Side-chain requirements of a nanobody directed at a DUF1844 domain-containing protein

A largely helical surface that mixes hydrocarbon side chains with amides and charges poses a chemical problem: a binder must cover the nonpolar groups without depriving their polar neighbours of water, unless it supplies other partners. The site considered here, on a DUF1844 domain-containing protein from the Terrabacteria group, is of this kind. All structures and effects on binding described below come from computational prediction, not from experiment.

Target sequence: MTMADNEPQEPHEQLADTVELLRWIIGVLGGSAWQNLGLIPNPATKKVARNLDDARLAIDAAASLIEHLKPRVDETERRELDTLLANLRLNFVEQQAKSEQPG

Starting nanobody: DVQLVESGGGLVQPGGSLRLSCAASGFTLSDQASGWFRQAPGKEREFIGAIASYNAKEYYEVSEKGRFTISRDNSKNTLYLQMNSLRPEDTAVYYCAAAGRTRSLMYKLYWGQGTLVTVSS

Modelled complex:
């Protein structure tokens, strides 16, 4: 057995508890928000497209789940969640302003 | 180095007004959206509102309608929050935040250290 390797865990047998499930869902909603803000490509279509109604929905849903997650995680993760949500909200404001420019 | 520094917090009577400042250095504040957040004791950090980069379009959460005004002075690289008709429930640490300007779509955010506002008789 070499010191270069860690034995892999058997992750398919590790059930996600509800806290891990919330982390995963918040991550998915965050990705959806970024895609709908027009800031990253949709991984299925490989295209960038802005849909601000869907971006707002994803952000609001993530915010709701973050409220449930924050009491169950440490201070470092709470700050990371605050940062994620703040970043999404600021970028929503930016993209909304761009969409309202006369064209 | 990138830095945001809030100032202008303090003790104020109910019904009073305060203007908070957020001075940015190491980047141009008007390149991306920036905004204000607050955190009351024992509460979650709450979004107040933001101002967009180019057109300075303002956005506010519904709960703060009419009492708070966000503005930006590009010549001073400074963001402001004007708070009027203050209530004891506005007591909080107020933070500014700005989205970082990057060449990538990496979603970097800068936070200030916060300034305490206490509304009490």
């Amino acid at each position: 057995m070499t010191m270069a390797d860690n034995e892999p865990q058997e992750p398919h047998e590790q059930l996600a508890d509800t806290v891990e499930l919330l982390r995963w869902i918040i991550g998915v909603l965050g990705g959806s928000a970024w895609q709908n803000l027009g800031l990253i490509p949709n991984p299925a279509t490989k295209k960038v497209a802005r849909n601000l109604d869907d971006a707002r929905l994803a952000i609001d849903a993530a915010a709701s789940l973050i409220e449930h997650l924050k009491p169950r995680v440490d201070e470092t993760e709470r700050r990371e969640l605050d940062t994620l949500l703040a970043n999404l909200r600021l970028n929503f404001v930016e993209q909304q302003a761009k969409s309202e420019q006369p064209g | 180095d990138v830095q945001l520094v809030e100032s202008g917090g303090g003790l104020v009577q109910p019904g009073g007004s305060l203007r908070l400042s957020c001075a940015a250095s190491g980047f141009t504040l008007s390149d991306q959206a920036s905004g204000w957040f607050r955190q009351a004791p024992g509460k979650e950090r709450e979004f107040i509102g933001a101002i967009a980069s180019y057109n300075a379009k303002e956005y506010y959460e519904v709960s703060e309608k009419g009492r708070f005004t966000i503005s930006r002075d590009n010549s001073k690289n400074t963001l402001y929050l004007q708070m009027n008709s203050l209530r004891p429930e506005d007591t909080a640490v107020y933070y500014c935040a700005a989205a970082g300007r990057t060449r990538s779509l990496m979603y970097k955010l800068y936070w200030g250290q916060g300034t305490l506002v206490t509304v009490s008789s």

Numbering is sequential along each chain and follows no antibody scheme. In the starting model, the binder's framework residues Phe37, Phe47 and Trp111 cover target residues between Asp82 and Arg89. From the binder's loops, Ala33 (CDR1) meets target Leu90, Ala50 and Tyr59 (CDR2) meet Val93, and Tyr107 and Leu109 (CDR3) meet Asn87. Each mutant is built on the best design so far, and its mutations are carried forward only if it improves on that design.

(1) Changing Ala33 to Leu, Asn55 to Tyr, Tyr59 to Trp and Tyr107 to Ser makes the binder far inferior to the starting design in predicted binding. No reliable complex is obtained. The mutant removes the ring that lay against target Trp34 and Leu39 and enlarges the residues facing Leu90 and Val93, but these possible causes cannot be separated.

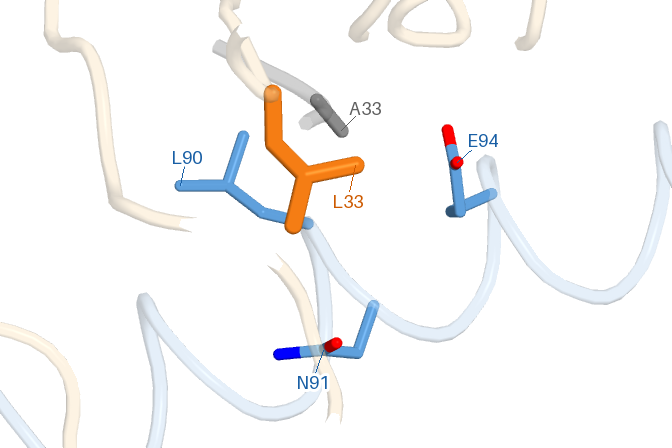
Binder Ala33 to Leu, with the old side chain in gray, the new one in orange, and target Leu90, Asn91 and Glu94 in blue. In every panel, a dashed line is a polar contact in that particular model; the discussion ignores those that don't recur across predictions.

(2) The effect of Gly100 to Leu in CDR3 is to improve modelled binding, and the mutation is kept. Neither residue holds a contact with the target. The adjacent binder Ala99 now rests on target Leu90, while binder Ala33 loses its backbone hydrogen bond to Glu94. Replacing a flexible glycine may steady the loop in a useful shape.

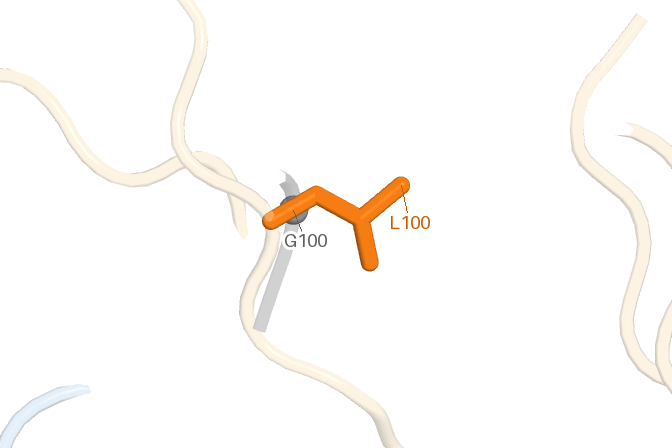
Binder Gly100 to Leu, with no target residue near enough to draw.

(3) Predicted affinity after Leu109 to Ala stands below that of the best design so far. Leucine spans target Thr83, Ala86, Asn87 and Leu90, whereas alanine reaches only Asn87. Binder Phe37 also parts from Leu90, and binder Tyr107 from Asn91. The likely cost is poorer nonpolar coverage of the helix.

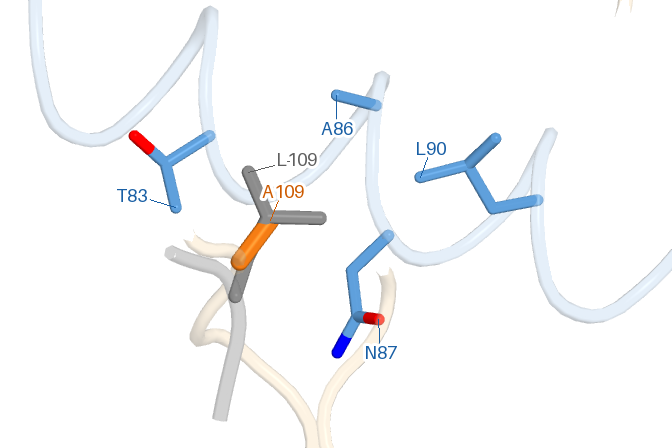
Binder Leu109 to Ala beside target Thr83, Ala86, Asn87 and Leu90.

(4) The model suggests that Ala56 to Gly has little effect on recognition of the target. This CDR2 position makes no persistent contact in either form. Binder Tyr54 gains a backbone hydrogen bond to target Glu94 and packing against Lys98 and Gln101, without evident benefit, and alanine stays.

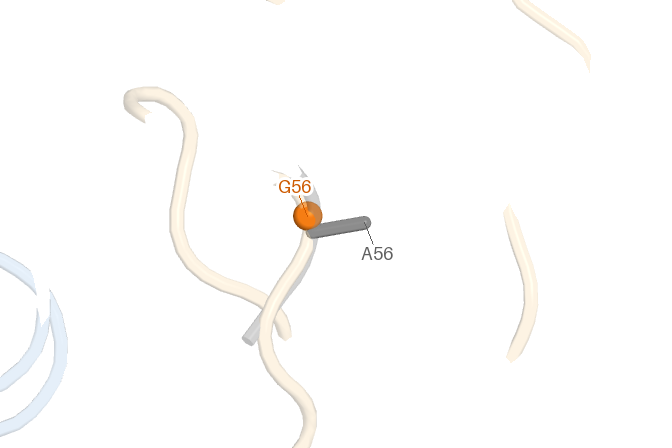
Binder Ala56 to Gly, with no target residue within drawing range.

(5) The Ala33 to Lys mutant is predicted to engage the target far less strongly than the best design so far. Alanine touches only target Leu90, while lysine extends to Asn91 and Glu94 but forms no salt bridge. Partly burying its charge probably costs more than the added contacts return, even with a new salt bridge between binder Arg45 and target Asp82.

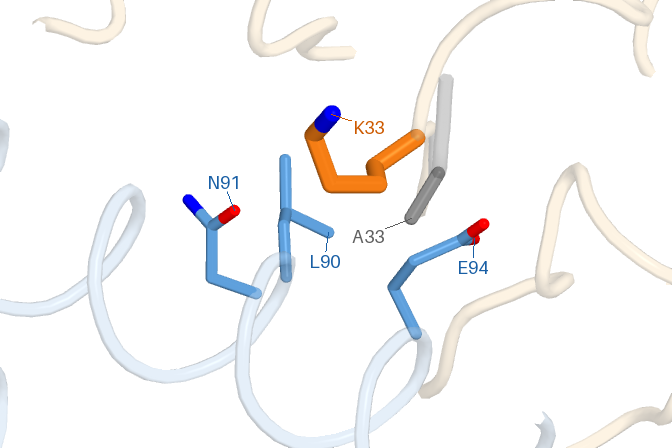
Binder Ala33 to Lys beside target Leu90, Asn91 and Glu94.

(6) When Ser53 to Phe is compared with the best design so far, the predicted advantage lies with serine. This CDR2 residue hydrogen-bonds to target Glu94 through both backbone and hydroxyl. Phenylalanine keeps the backbone bond and lies against the glutamate, but its ring cannot replace the hydroxyl as a donor. New contacts from binder Phe47 and Tyr54 apparently do not compensate.

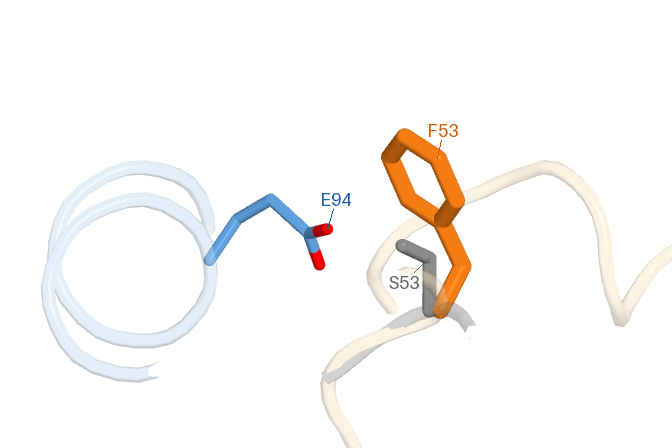
Binder Ser53 to Phe beside target Glu94.

(7) Ala50 to Met is expected to make the binder much poorer than the best design so far. The alanine methyl sits directly on target Val93, and with methionine the nanobody cannot be placed with confidence. Since both side chains are nonpolar, lack of room is the likely explanation.

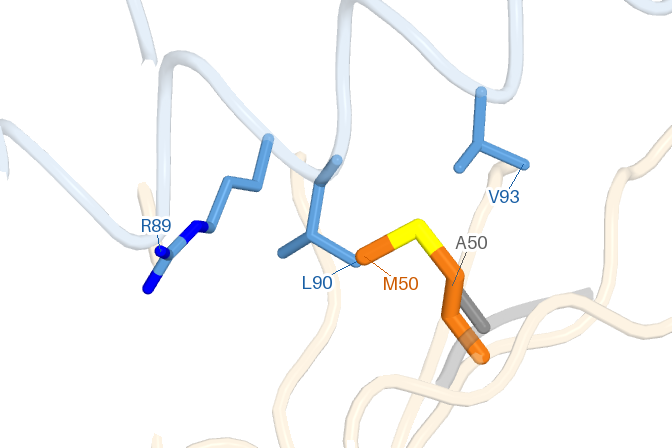
Binder Ala50 to Met beside target Arg89, Leu90 and Val93.

(8) Asn55 to Ser does essentially nothing to computed binding and is not retained. Asparagine only grazes target Gln101, and serine is similarly marginal against Ala97 and Gln101. Exchanging small polar groups at this edge of CDR2 seems to put little at stake.

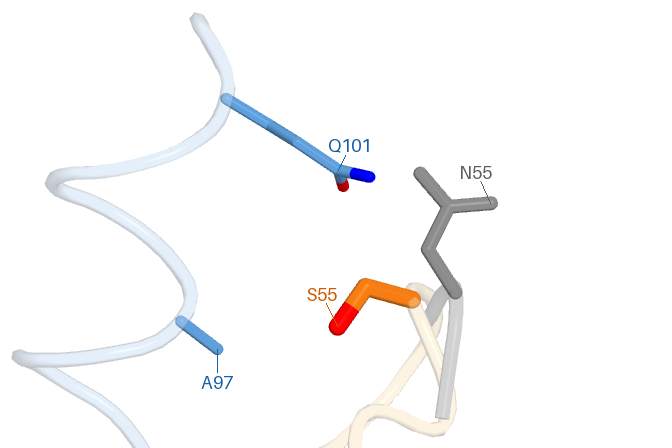
Binder Asn55 to Ser beside target Ala97 and Gln101.

(9) Modelled affinity after Ala50 to Lys falls far below that of the best design so far. Again no dependable arrangement emerges. Lysine brings both length and charge to the place where a methyl met target Val93, and the methionine result suggests that length alone could account for the loss.

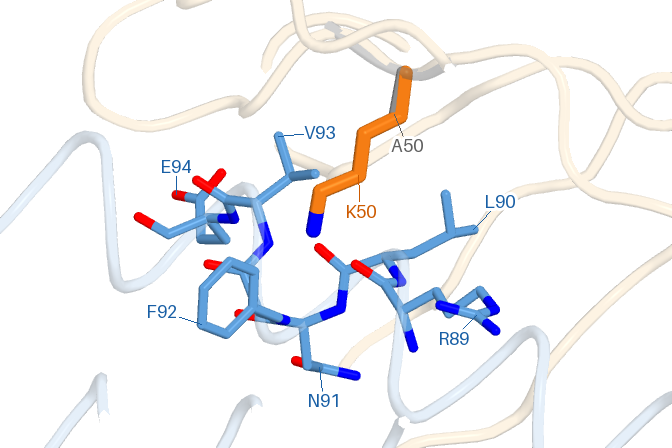
Binder Ala50 to Lys, superimposed on the earlier design's pose, with target residues Arg89 through Glu94.

(10) According to the model, Gln32 to Asn leaves recognition about the same, so glutamine remains. This CDR1 residue merely brushes target Glu94, and the shorter amide has no lasting contact. So slight an interaction appears dispensable.

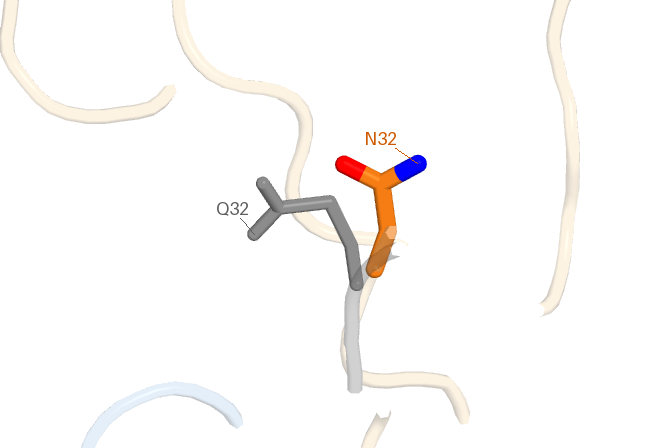
Binder Gln32 to Asn, with no target residue close enough to show.

(11) The Leu105 to Gly mutant is computed to engage the target more strongly than the best design so far, and takes its place. Leucine in this CDR3 position lies against target Ile40, whereas glycine makes no stable contact. The contacts do not explain the gain, although glycine might relieve strain in the loop.

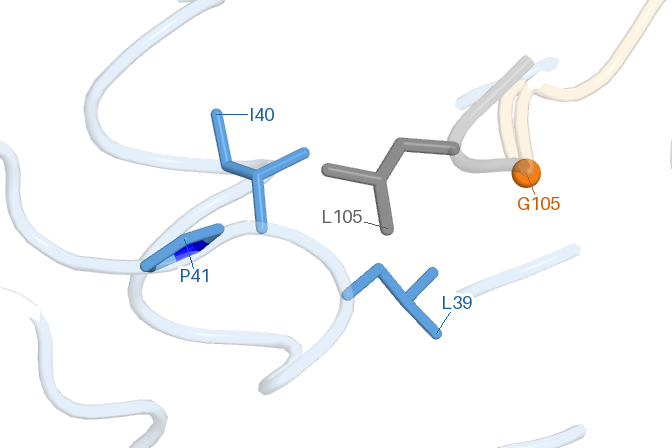
Binder Leu105 to Gly beside target Leu39, Ile40 and Pro41.

(12) Between Ala99 to His and the best design so far, predicted binding favors the existing design by a wide margin. Histidine retains alanine's contact with target Leu90, packs against Asn91 and hydrogen-bonds to Asn87 and Asn91. Binder Tyr59 also gains hydrogen bonds, but binder Phe37 leaves Leu90. The bulky ring may disturb a close nonpolar fit worth more than the new polar contacts.

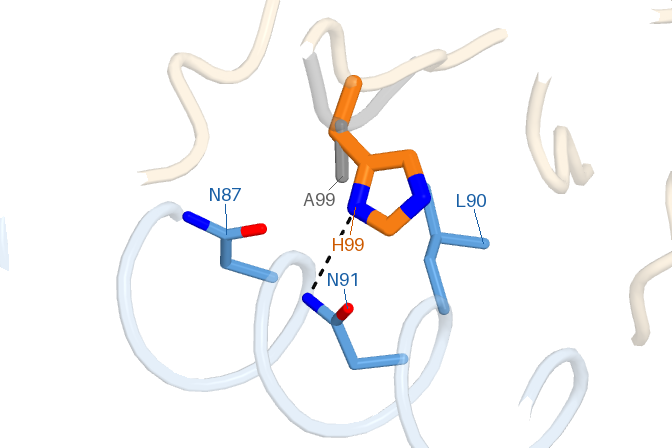
Binder Ala99 to His beside target Asn87, Leu90 and Asn91.

(13) Together, Ala33 to Val, Ala56 to Gly, Ser104 to Asp and Leu109 to Ala make the binder superior in predicted binding, and all are carried forward. Valine extends the contact at target Leu90 to Val93 and Glu94, while Ala109 keeps Ala86 and Asn87 but gives up Thr83 and Leu90. Binder positions 56 and 104 remain out of steady contact. Binder Tyr54 gains hydrogen bonds to the target backbone at Gln101 and Gly103, and Tyr59 reaches target Ala97. Valine is a plausible contributor, since Gly56 alone is neutral and Ala109 alone unfavorable, but no mutant isolates it.

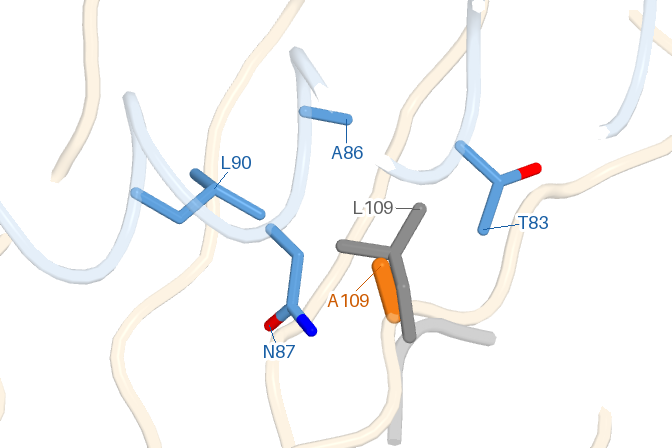
Binder Leu109 to Ala with target Thr83, Ala86, Asn87 and Leu90.

(14) Relative to this design, Ala109 to Arg greatly reduces modelled binding. Arginine adds target Thr83 to the contacts with Ala86 and Asn87. However, binder Tyr107 loses its backbone hydrogen bond to Asn87, Trp111 its packing on Asp82, and Tyr54 its bond to Gly103. A long, charged side chain probably unsettles its neighbours along the helix.

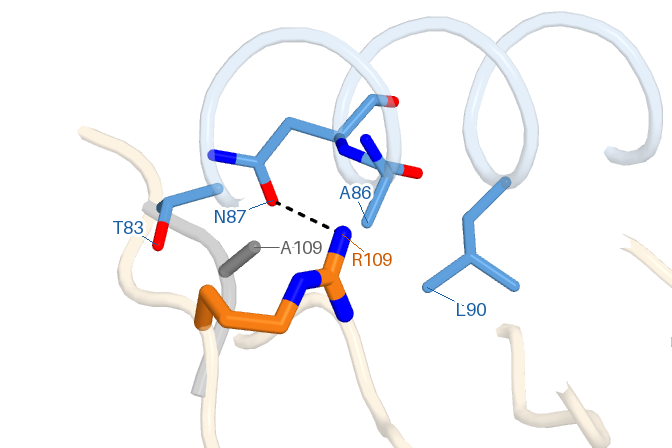
Binder Ala109 to Arg beside target Thr83, Ala86, Asn87 and Leu90.

(15) After the binder mutations Val33 to Met, Ala50 to Asp, Ala97 to Leu and Lys108 to Leu, expected affinity stands far below that of the best design so far. The complex is too uncertain to assign new contacts. Beforehand, positions 97 and 108 only skim the target, whereas 33 and 50 both press on target Val93. Aspartate is suspect given the other results at position 50, though any of the mutations may contribute.

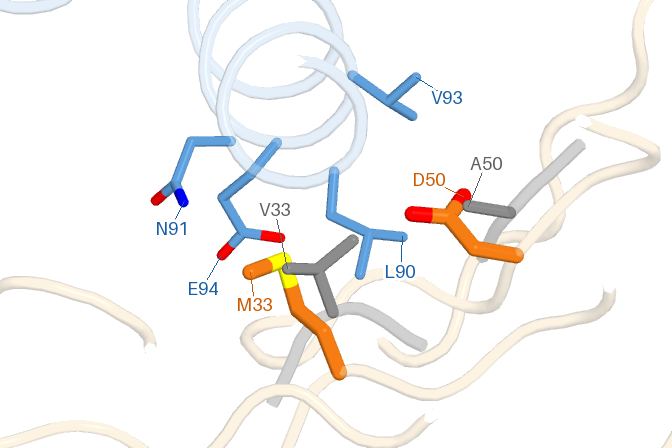
Binder Val33 to Met and Ala50 to Asp beside target Leu90, Asn91, Val93 and Glu94.

(16) The model suggests that combining Ser34 to Tyr, Ser53 to Asn, Tyr54 to Arg and Asn55 to Phe severely hinders recognition. Position 34 remains marginal to target Leu90, but positions 53 and 54 lose their hydrogen bonds, including those to target Glu94, and Arg54 places a positive charge near target Lys98. Phe55 spreads over target Glu94, Ala97, Lys98 and Gln101. Lost bonds and repulsion plausibly outweigh that packing, although the individual effects are unresolved.

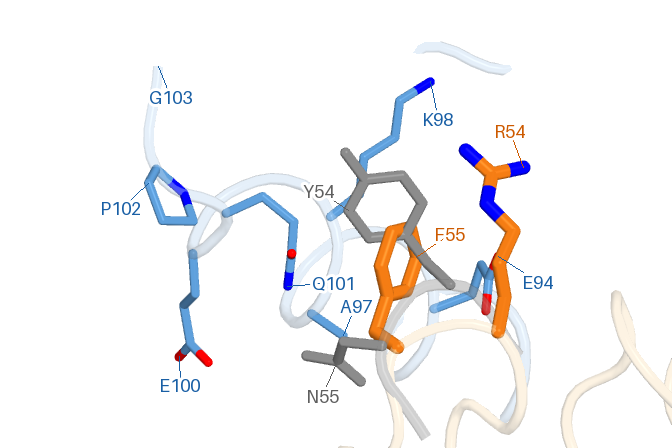
Binder Tyr54 to Arg and Asn55 to Phe with target residues including Glu94, Ala97, Lys98 and Gln101.

(17) The mutant carrying Val33 to Ala, Tyr54 to Lys, Met106 to Gly and Lys108 to Gln is predicted to engage the target less strongly than the best design so far. Alanine retreats to target Leu90, and Lys54 keeps none of tyrosine's contacts with the target's C-terminal stretch. Binder Phe37 and Phe47 also lose Leu90 and Val93, respectively. Positions 106 and 108 have little or no contact in either form, which points tentatively to 33 and 54.

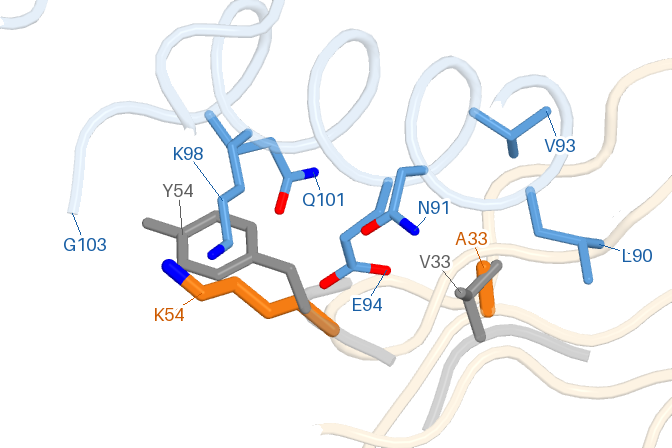
Binder Tyr54 to Lys and Val33 to Ala with target residues including Leu90, Val93, Glu94, Lys98 and Gln101.

(18) Setting binder Ala98 to Leu against the best design so far gives a near tie in computed binding, and alanine is kept. Both residues scarcely reach target Leu90, so the added hydrocarbon seems to cover nothing useful. Binder Tyr54 loses its bond to target Gly103, and Tyr107 its contact with target Asn91, at no clear cost.

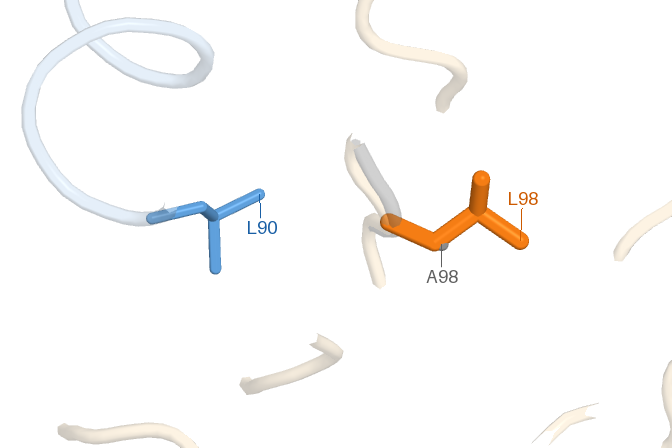
Binder Ala98 to Leu beside target Leu90.

(19) Ala109 to Gln is predicted to make the binder inferior to the best design so far. Like arginine, glutamine reaches target Thr83 as well as Ala86 and Asn87, yet gains no hydrogen bond. Because leucine outperforms alanine in the earlier direct comparison, unsatisfied polarity is a likelier cause than size alone.

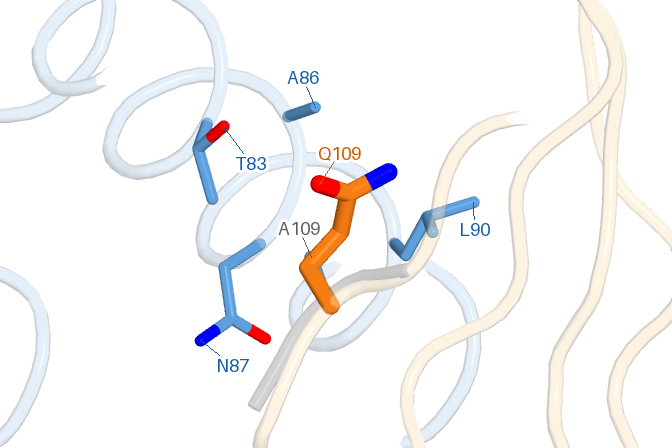
Binder Ala109 to Gln beside target Thr83, Ala86, Asn87 and Leu90.

The best design overall is mutant 13, which has a confidently modelled interface and far better predicted binding than the start. It carries Ala33 to Val, Ala56 to Gly, Gly100 to Leu, Ser104 to Asp, Leu105 to Gly and Leu109 to Ala.

Final sequence: DVQLVESGGGLVQPGGSLRLSCAASGFTLSDQVSGWFRQAPGKEREFIGAIASYNGKEYYEVSEKGRFTISRDNSKNTLYLQMNSLRPEDTAVYYCAAALRTRDGMYKAYWGQGTLVTVSS

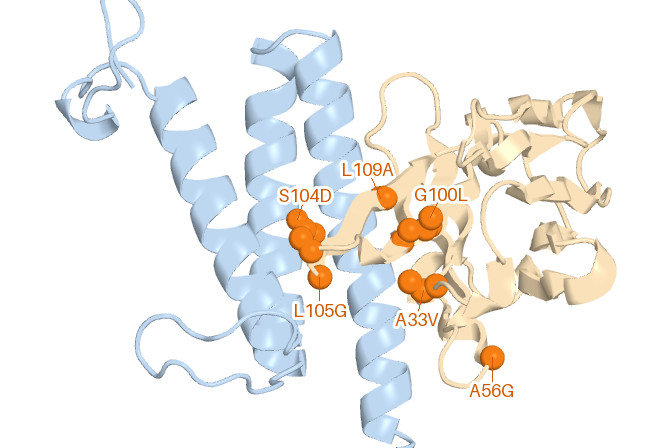
The final complex, with the target in pale blue, the binder in pale orange and side chains that differ from the start as orange spheres.

The predictions favor compact nonpolar side chains over target Leu90 and Val93, with alanine at binder positions 50 and 99 and, less certainly, valine at 33. Binder aromatics surround this centre: Phe37, Phe47, Tyr59 and Trp111 lie along the helix, and Tyr107 covers target Trp34 and Leu39. Target Glu94 is best served by the hydroxyl of binder Ser53, next to a Tyr54 that reaches the target's C-terminus, while binder Glu44 and Arg45 pair with target Lys70 and Asp82.

In CDR3, the models prefer Leu100 and Gly105, apparently for indirect reasons, and a nonpolar residue at 109, where leucine beats alanine when tested alone. They disfavor bulk at 50 and 99, lysine at 33, long polar side chains at 109 and possibly a positive charge at 54. Additional contacts are best avoided when they come at the price of crowding the nonpolar centre or burying a polar group without a partner.